The target is NADPH-dependent 7-cyano-7-deazaguanine reductase from Deltaproteobacteria.

Target sequence: MANDLPEKHGTKLIAEAKLEPIEFKYQDPPSLIYFTCPEGTSLCPRSGFPDFWTAHIWYVPQKYLVELKSLKIYINKFRNESHYHEELAHLILRDLVEVLRPHYLKIVMDYTRRGNIQTDVIVERFEPSYQGPRAPEWKVRYDFR

Starting antibody Fv, with heavy (HC) and light (LC) chains each numbered sequentially: VH: QVQLVQSGAEVKKPGESVKVSCKASGYTITTGETHWVRQAPGQGLEWMGWINAKFGTTQYNEKFKGRVTITADKSTSTAYMELSSLRSEDTAVYYCARFQGGDTYWGQGTTVTVSS VL: DIQMTQSPSSLSASVGDRVTITCKASQNIFRILAWYQQKPGKAPKLLISSASNLQSGVPSRFSGSGSGTDFTLTISSLQPEDFATYFCQQDYGNTTTFGQGTKVEIK

Folding the sequences together gives this model.
């Protein structure tokens, strides 16, 4: 089903032109940087209907910041892509690690509730020896919305 | 003002090791990576590796295959490069450097001569 | 590893000439490229960072351009103190690498 969806038309350059790094020179004290990307959407692989989500991204840069306009475009490209909830978080993590090589990275994909199920996908990466700042504990909500 | 001051020239025999120091003044080595670069006579610049002293992480040029060790002492703001199993082709000027865009600085260089 | 190919390897020029040196990366390095000048017996001196950012104290006759894989250093009117070797450096990859160098000599 999802595998039968056509490849996106248009430019491979846009689909491949992704996150852009900016040189960062302030490595001590370490900076914990937090982005909220609240208007995320992607397609359900089974139904083709849109899923809606907020991406929460924390990272501690080593040498590079992510350029914000490129992040906006990168997040928006998912609106035309089919992804399982669990897979998208790992994809975003891999792409950010590849471009930025941060000391620490955490992503929370906070999906809009569907059919009495709230899905939060939490992925976190750092070297075992890492002792710098970390994202706050993500608290699952029980009674909200 | 930022300054990188290296230890003095060394004369070594093949098979020995050399350890070069690089003391940072005007900043601490935890604020950026410290790189080591060498230049053989009449040759270009050859990157050897870096250390991030804040996190203790390193990256090395594979060419040196475990012969190079880069360390740092945060309390003295000093980085070290040790090259073992020296060969005559290791004769070069060894630089420490900080590469952070416009905040790029080089040490004065340390001449290491390996003679048989 | 990202390879840096610099050309020409040497050139002869007269004072007042326009000199152009190119550097090509084996893969996209965005604009994370530096240009250095080196005189015999001295450490390299940074001229340009981030492909085009002229460093403080560097004469305005020096300029850099390019992004992605193709980069250029230009000296608009060569001066006697400009006879030196010039290097590009990428500092984007997991490692950093230098071009082979371009020696600028008196004609």
């Amino acid at each position: 089903m999802a595998n039968d969806l056509p490849e996106k038309h248009g430019t491979k350059l846009i689909a491949e032109a992704k996150l852009e790094p900016i040189e960062f020179k302030y490595q001590d004290p370490p900076s914990l940087i937090y982005f909220t990307c609240p208007e995320g959407t992607s397609l359900c692989p089974r139904s083709g209907f849109p899923d809606f989500w907020t991406a929460h991204i924390w990272y501690v840069p080593q040498k590079y910041l992510v350029e914000l306009k490129s992040l906006k475009i990168y997040i928006n490209k998912f609106r035309n892509e089919s992804h399982y909830h669990e897979e998208l978080a790992h994809l975003i993590l891999r792409d950010l690690v590849e471009v930025l090589r941060p000391h620490y990275l955490k992503i929370v994909m906070d999906y809009t509730r569907r059919g009495n199920i709230q899905t939060d996908v939490i992925v976190e990466r750092f070297e075992p020896s890492y002792q710098g700042p970390r994202a706050p504990e993500w608290k699952v909500r029980y009674d909200f919305r | 003002q930022v300054q990188l001051v290296q230890s003095g020239a060394e004369v070594k025999k093949p098979g020995e090791s050399v350890k070069v120091s690089c003391k940072a003044s005007g900043y601490t080595i935890t604020t950026g990576e410290t790189h080591w670069v060498r230049q053989a006579p009449g040759q270009g610049l050859e990157w050897m590796g870096w250390i991030n002293a804040k996190f203790g992480t390193t990256q090395y040029n594979e060419k040196f295959k475990g012969r190079v060790t880069i360390t740092a002492d945060k309390s003295t703001s000093t980085a070290y490069m040790e090259l073992s199993s020296l060969r005559s082709e290791d004769t070069a000027v060894y630089y420490c450097a900080r590469f952070q865009g416009g905040d790029t600085y080089w040490g004065q260089g340390t001449t290491v001569t390996v003679s048989s | 590893d990202i390879q840096m190919t610099q050309s020409p390897s040497s050139l002869s020029a007269s004072v007042g000439d326009r000199v152009t040196i190119t550097c090509k990366a084996s893969q996209n390095i965005f604009r994370i490229l530096a240009w250095y000048q080196q005189k015999p017996g001295k450490a390299p001196k940074l001229l340009i960072s981030s492909a085009s950012n002229l460093q403080s104290g560097v004469p305005s006759r020096f300029s850099g351009s390019g992004s992605g894989t193709d980069f250029t250093l230009t000296i608009s009117s060569l001066q006697p103190e400009d006879f030196a070797t010039y290097f590009c450096q990428q500092d984007y990859g997991n490692t950093t690498t230098f071009g082979q160098g371009t020696k600028v000599e008196i004609k």

All structures and outcomes here are computed predictions, not laboratory measurements.

## Variant 1: LC Ile32Asp and Tyr92Gln

LC Ile32 and Tyr92 both rest against target Pro21 and Tyr64. Ile32 also touches target Glu23, while Tyr92 makes backbone-mediated hydrogen bonds with target Tyr64, Val99 and Arg101. With only these two mutations, would predicted binding stay the same?

Result: No, it would fall sharply, so the starting design remains the current lead.

No reliable binding pose emerges. Stripping two hydrophobic side chains from one patch probably hurts, as might placing an acid near target Glu23.

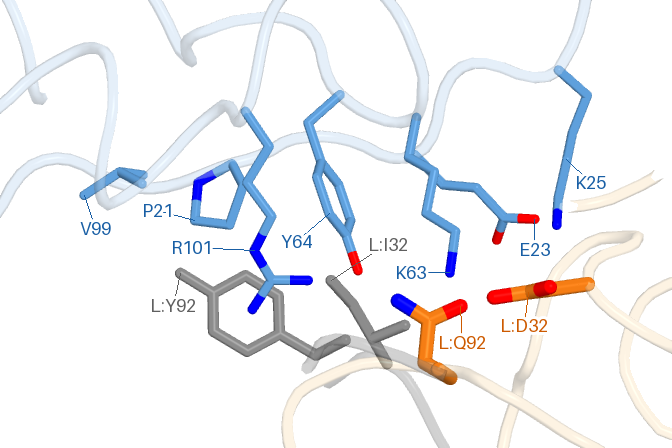
LC Ile32Asp and Tyr92Gln near target Pro21, Glu23 and Tyr64, with old side chains gray, new ones orange and target residues blue. Only one of the repeated predictions is pictured each time, with dashes for its possible hydrogen bonds; the discussion ignores those that don't recur across predictions.

## Variant 2: HC Thr31Glu and Gly32Ala

HC Thr31 grazes target Lys25, Gln27 and Asp28, and HC Gly32 just reaches Gln27. After both mutations, how does predicted binding compare with the current lead's?

Result: It is better, and this variant becomes the lead.

Both new residues still make only glancing contact, but HC Gln100 gains a hydrogen bond to the backbone of target Phe24. The benefit may be indirect, with alanine perhaps steadying the loop, though neither mutation is tested alone.

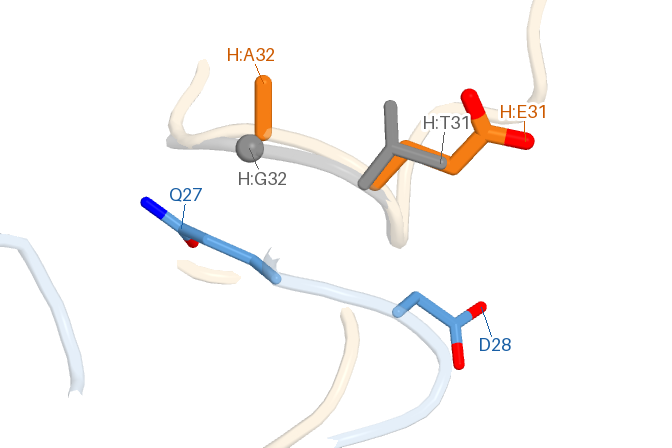
HC Thr31Glu and Gly32Ala beside target Gln27 and Asp28.

## Variant 3: HC Gly101Leu and LC Tyr92Ile

HC Gly101 brushes target Glu23, and LC Tyr92 lies against target Pro21 and Tyr64. Do these mutations weaken or strengthen predicted binding?

Result: They weaken it greatly.

The complex cannot be modelled with confidence. Both variants replacing LC Tyr92 fare badly, suggesting that its broad aromatic ring matters, although each carries a second mutation that could be responsible.

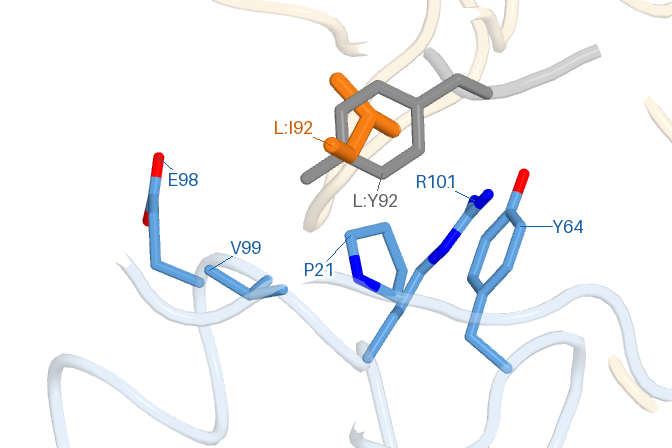
LC Tyr92Ile among target Pro21, Tyr64, Val99 and Arg101.

## Variant 4: LC Ser50Val and Asp91Glu

LC Ser50 skims target Glu23. LC Asp91 forms a salt bridge with target Lys63 and a backbone hydrogen bond with Tyr64. If nothing else changed, would predicted binding hold steady?

Result: No, it would decrease.

LC Glu91 keeps the backbone bond but loses the salt bridge and sits near the like-charged target Glu23. Its extra methylene probably misplaces the charge. LC Val50 makes little contact, though it may share the blame.

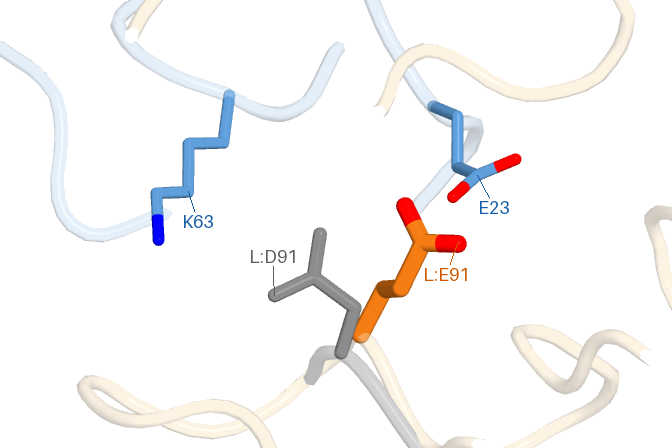
LC Asp91Glu with target Glu23 and Lys63.

## Variant 5: HC Thr30Ser

HC Thr30, in CDR-H1, both hydrogen-bonds to target Asp28 and nestles against it. With serine here, how does the binder compare with the current lead?

Result: It is predicted to bind worse.

The hydrogen bond survives, but the packing goes. Serine is threonine minus a methyl group, so that small carbon contact appears to count.

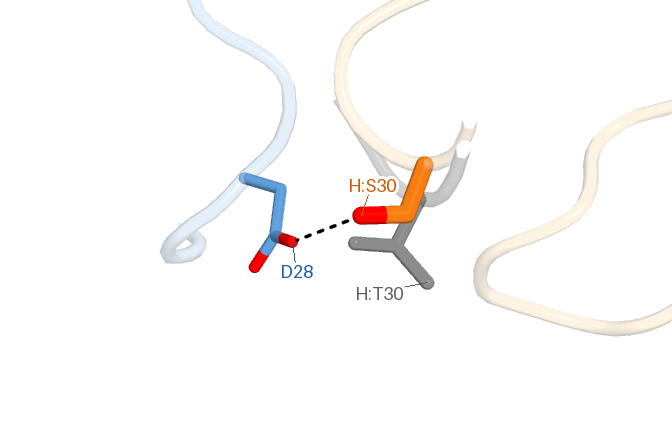
HC Thr30Ser next to target Asp28.

## Variant 6: HC Phe99Tyr

HC Phe99, in CDR-H3, has no lasting contact with the target. Does tyrosine weaken or strengthen predicted binding?

Result: It strengthens it, and the mutation joins the lead.

HC Tyr99 hydrogen-bonds to target Glu23. The likely advantage is that tyrosine preserves the ring while adding a hydroxyl, a good donor for a carboxylate.

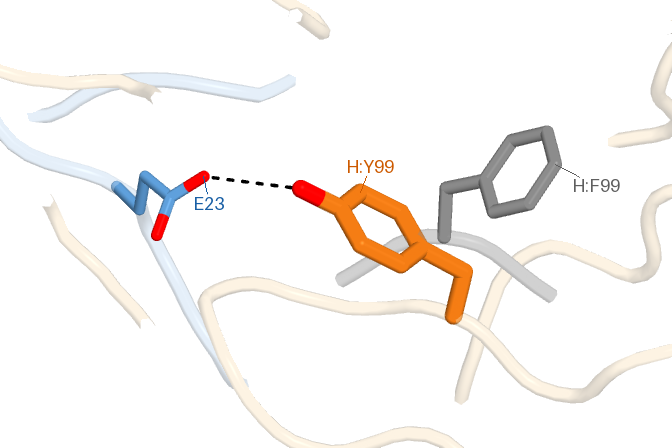
HC Phe99Tyr and target Glu23.

## Variant 7: HC Asn52Ser and Lys54Gly

In CDR-H2, HC Asn52 hydrogen-bonds to target Gln27. HC Lys54 lies across target Asp28 and Pro30, forming a salt bridge with Asp28. Would these two mutations leave predicted binding unchanged?

Result: Yes, roughly, and the lead stays as it is.

HC Ser52 keeps the bond to target Gln27. HC Gly54 loses the lysine's contacts, and HC Phe55 slips off target Tyr130. Unless the serine compensates, the salt bridge seems to be worth little.

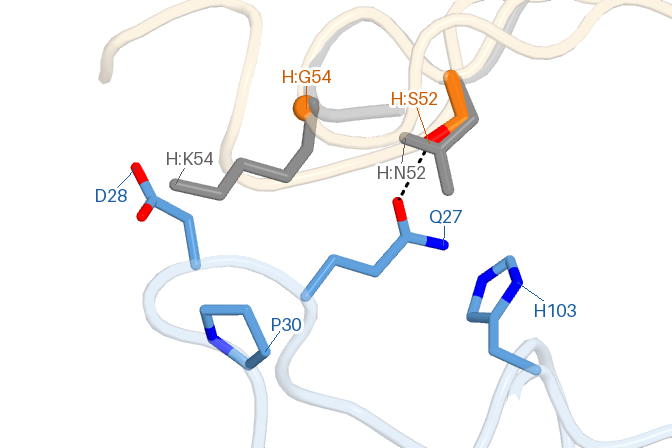
HC Asn52Ser and Lys54Gly near target Gln27, Asp28 and Pro30.

## Variant 8: LC Thr96Ser

LC Thr96 belongs to CDR-L3 but has no consistent target partner. Following this mutation, how does predicted binding compare?

Result: It is comparable, and the mutation is not kept.

Serine finds no partner either. Losing a methyl group presumably costs little when it isn't touching the target.

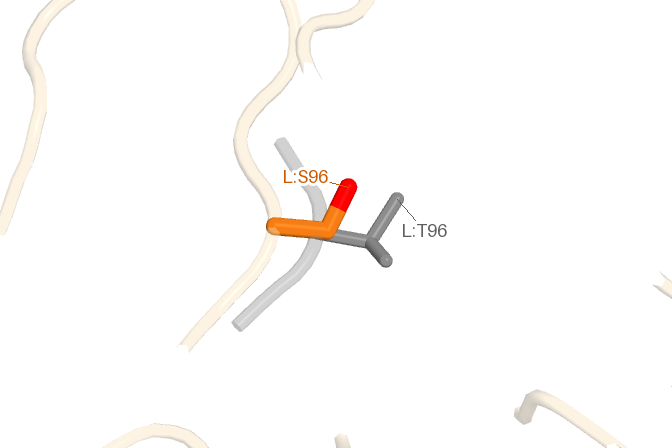
LC Thr96Ser, with no target residue close enough to draw.

## Variant 9: HC Thr30Lys, HC Phe55Asn and LC Ile32Arg

HC Thr30 holds target Asp28, and HC Phe55 sits against target Pro30, His103 and Tyr130. LC Ile32 covers target Pro21, Glu23 and Tyr64. Do the three mutations weaken or strengthen predicted binding?

Result: They weaken it severely.

There is no dependable pose to inspect. Three packing residues become charged or polar together, which probably costs more than nearby target acids can repay. Their individual effects cannot be separated.

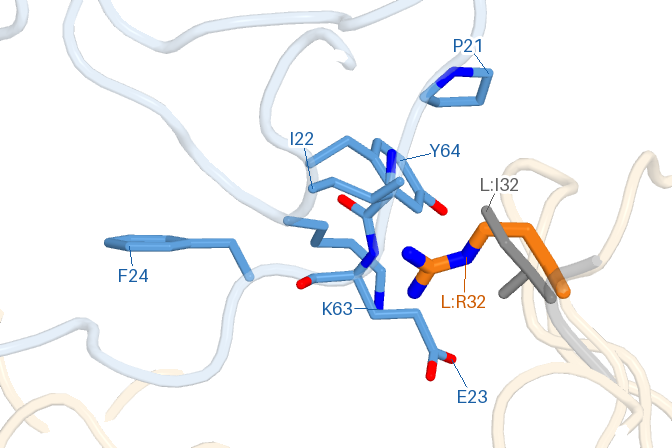
LC Ile32Arg laid onto the earlier design's pose, near target Pro21, Glu23 and Tyr64.

## Variant 10: HC Lys54Met, Gln100Gly and Gly101His

HC Lys54 contacts target Asp28 and Pro30. HC Gln100 leans on target Lys25 and bonds to Phe24's backbone, while HC Gly101 only skims target Glu23 and Phe24. With these three mutations, would predicted binding remain the same?

Result: No, it would increase, and all three enter the lead.

HC Met54 keeps the packing without the salt bridge. HC Gly100 gives up most contact, but HC His101 settles against target Lys25 and Tyr26 and hydrogen-bonds to Lys25's backbone. LC Asp91 also gains a salt bridge to target Lys25. Glycine may make room for this arrangement, though the credit belongs to the set.

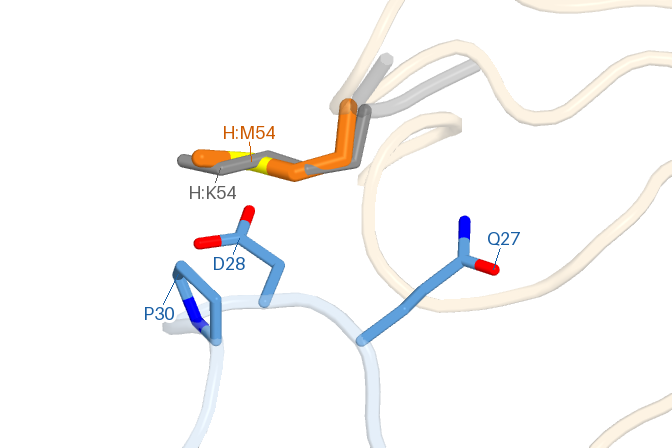
HC Lys54Met beside target Gln27, Asp28 and Pro30.

## Variant 11: HC Phe55Tyr and Gly100Asn

HC Phe55 now touches target Pro30, His103, Tyr130 and Gly132, while HC Gly100 grazes target Lys25. How does this variant compare with the current lead?

Result: It is predicted to bind far worse.

HC Tyr55 loses target Pro30 and Gly132. HC Asn100 presses on target Lys25, while HC His101 trades its Lys25 bond and Tyr26 contact for packing against target Glu23. HC Thr30 also loses a backbone bond to target Gln27. Added bulk at either site may be upsetting the fit.

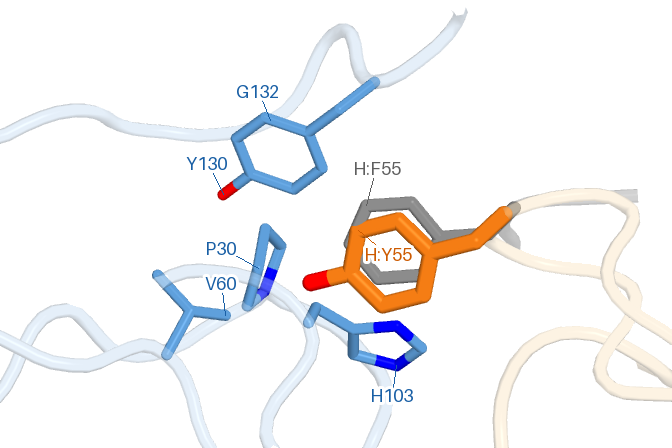
HC Phe55Tyr among target Pro30, His103, Tyr130 and Gly132.

## Variant 12: LC Phe30Pro and Ser50Asp

LC Phe30 covers target Glu20 and Pro21, and LC Ser50 now hydrogen-bonds to target Glu23. Do these mutations weaken or strengthen predicted binding?

Result: They weaken it substantially.

LC Pro30 retains only target Pro21, and LC Asp50 puts a negative charge beside target Glu23. The backbone bond to target Gln27 shifts from HC Thr30 to Glu31. Reduced packing and charge repulsion are both plausible causes.

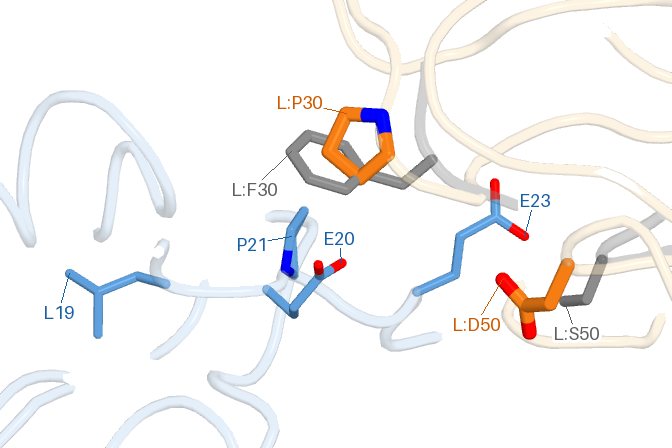
LC Phe30Pro and Ser50Asp near target Glu20, Pro21 and Glu23.

## Variant 13: HC Thr57Ser

HC Thr57, in CDR-H2, makes no persistent target contact. If this were the only difference, would predicted binding stay the same?

Result: Yes, about the same, so the lead keeps threonine.

Serine also stays clear of the target, which probably explains the tolerance.

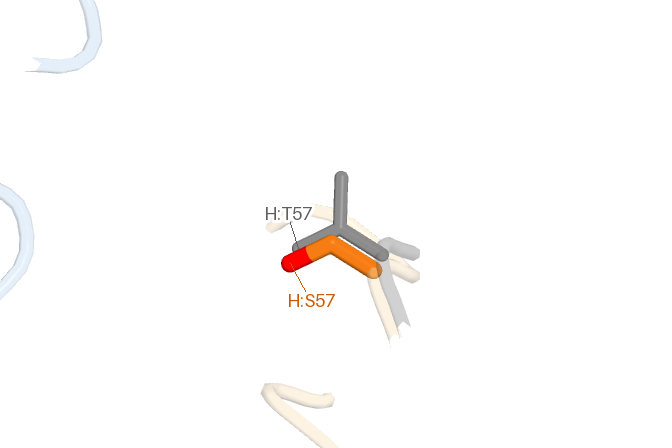
HC Thr57Ser, with no target residue near enough to show.

## Variant 14: HC Thr30Ser, Met54Lys and Thr57Ser

HC Thr30 engages target Gln27 and Asp28, HC Met54 rests on target Asp28 and Pro30, and HC Thr57 has no steady partner. After all three mutations, how does predicted binding compare?

Result: It is far worse than the current lead's.

HC Ser30 keeps only its hydrogen bond to target Asp28, with HC Glu31 taking over the Gln27 backbone bond. HC His101 loses its bond to target Lys25, and the salt bridge restored by HC Lys54 brings no rescue. HC Thr30Ser hurt by itself earlier, making it a likely contributor, whereas Thr57Ser alone was neutral.

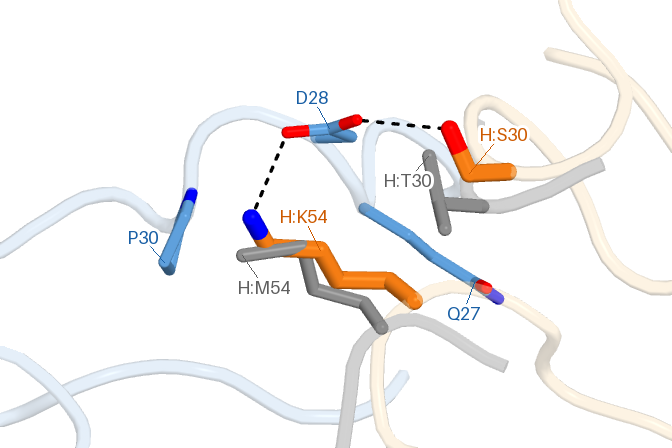
HC Thr30Ser and Met54Lys near target Gln27, Asp28 and Pro30.

## The final design

Variant 10 is the best overall, with a confidently modelled interface and far better predicted binding than the start. It carries HC Thr31Glu, Gly32Ala, Lys54Met, Phe99Tyr, Gln100Gly and Gly101His.

Final sequence: VH: QVQLVQSGAEVKKPGESVKVSCKASGYTITEAETHWVRQAPGQGLEWMGWINAMFGTTQYNEKFKGRVTITADKSTSTAYMELSSLRSEDTAVYYCARYGHGDTYWGQGTTVTVSS VL: DIQMTQSPSSLSASVGDRVTITCKASQNIFRILAWYQQKPGKAPKLLISSASNLQSGVPSRFSGSGSGTDFTLTISSLQPEDFATYFCQQDYGNTTTFGQGTKVEIK

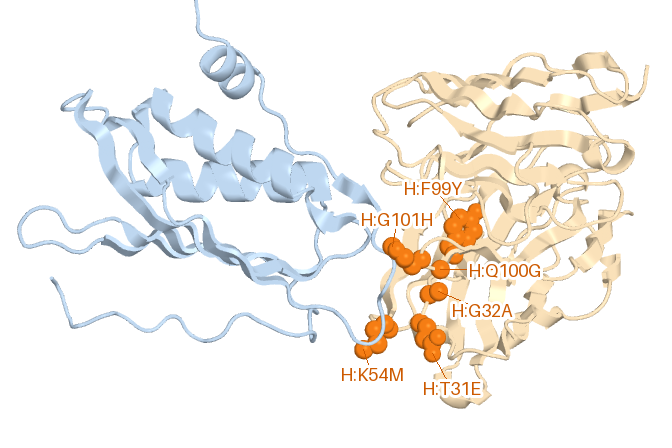
The whole final complex, with the target pale blue, the binder pale orange and mutated side chains as orange spheres.

## What this target wants

The predictions favor hydrophobic cover on two patches: LC Phe30, Ile32 and Tyr92 around target Pro21 and Tyr64, and HC Met54 and Phe55 around target Pro30, His103 and Tyr130.

Between them, they favor precisely sized polar residues: threonine at HC 30 for target Asp28, histidine at HC 101 beside glycine at HC 100 for target Lys25 and Tyr26, and aspartate at LC 91 for target Lys25 and Lys63. Hydroxyls suit target Glu23, as with LC Ser50 and HC Tyr99, although the tyrosine's bond is not evident in the final model.

The predictions argue against new acids near target Glu23, trimming HC Thr30, replacing the hydrophobic residues with polar ones, or enlarging HC 55 and 100 together. Much of this rests on combined mutations. A salt bridge from HC 54 looks optional, and serine at HC 57 or LC 96 makes little predicted difference.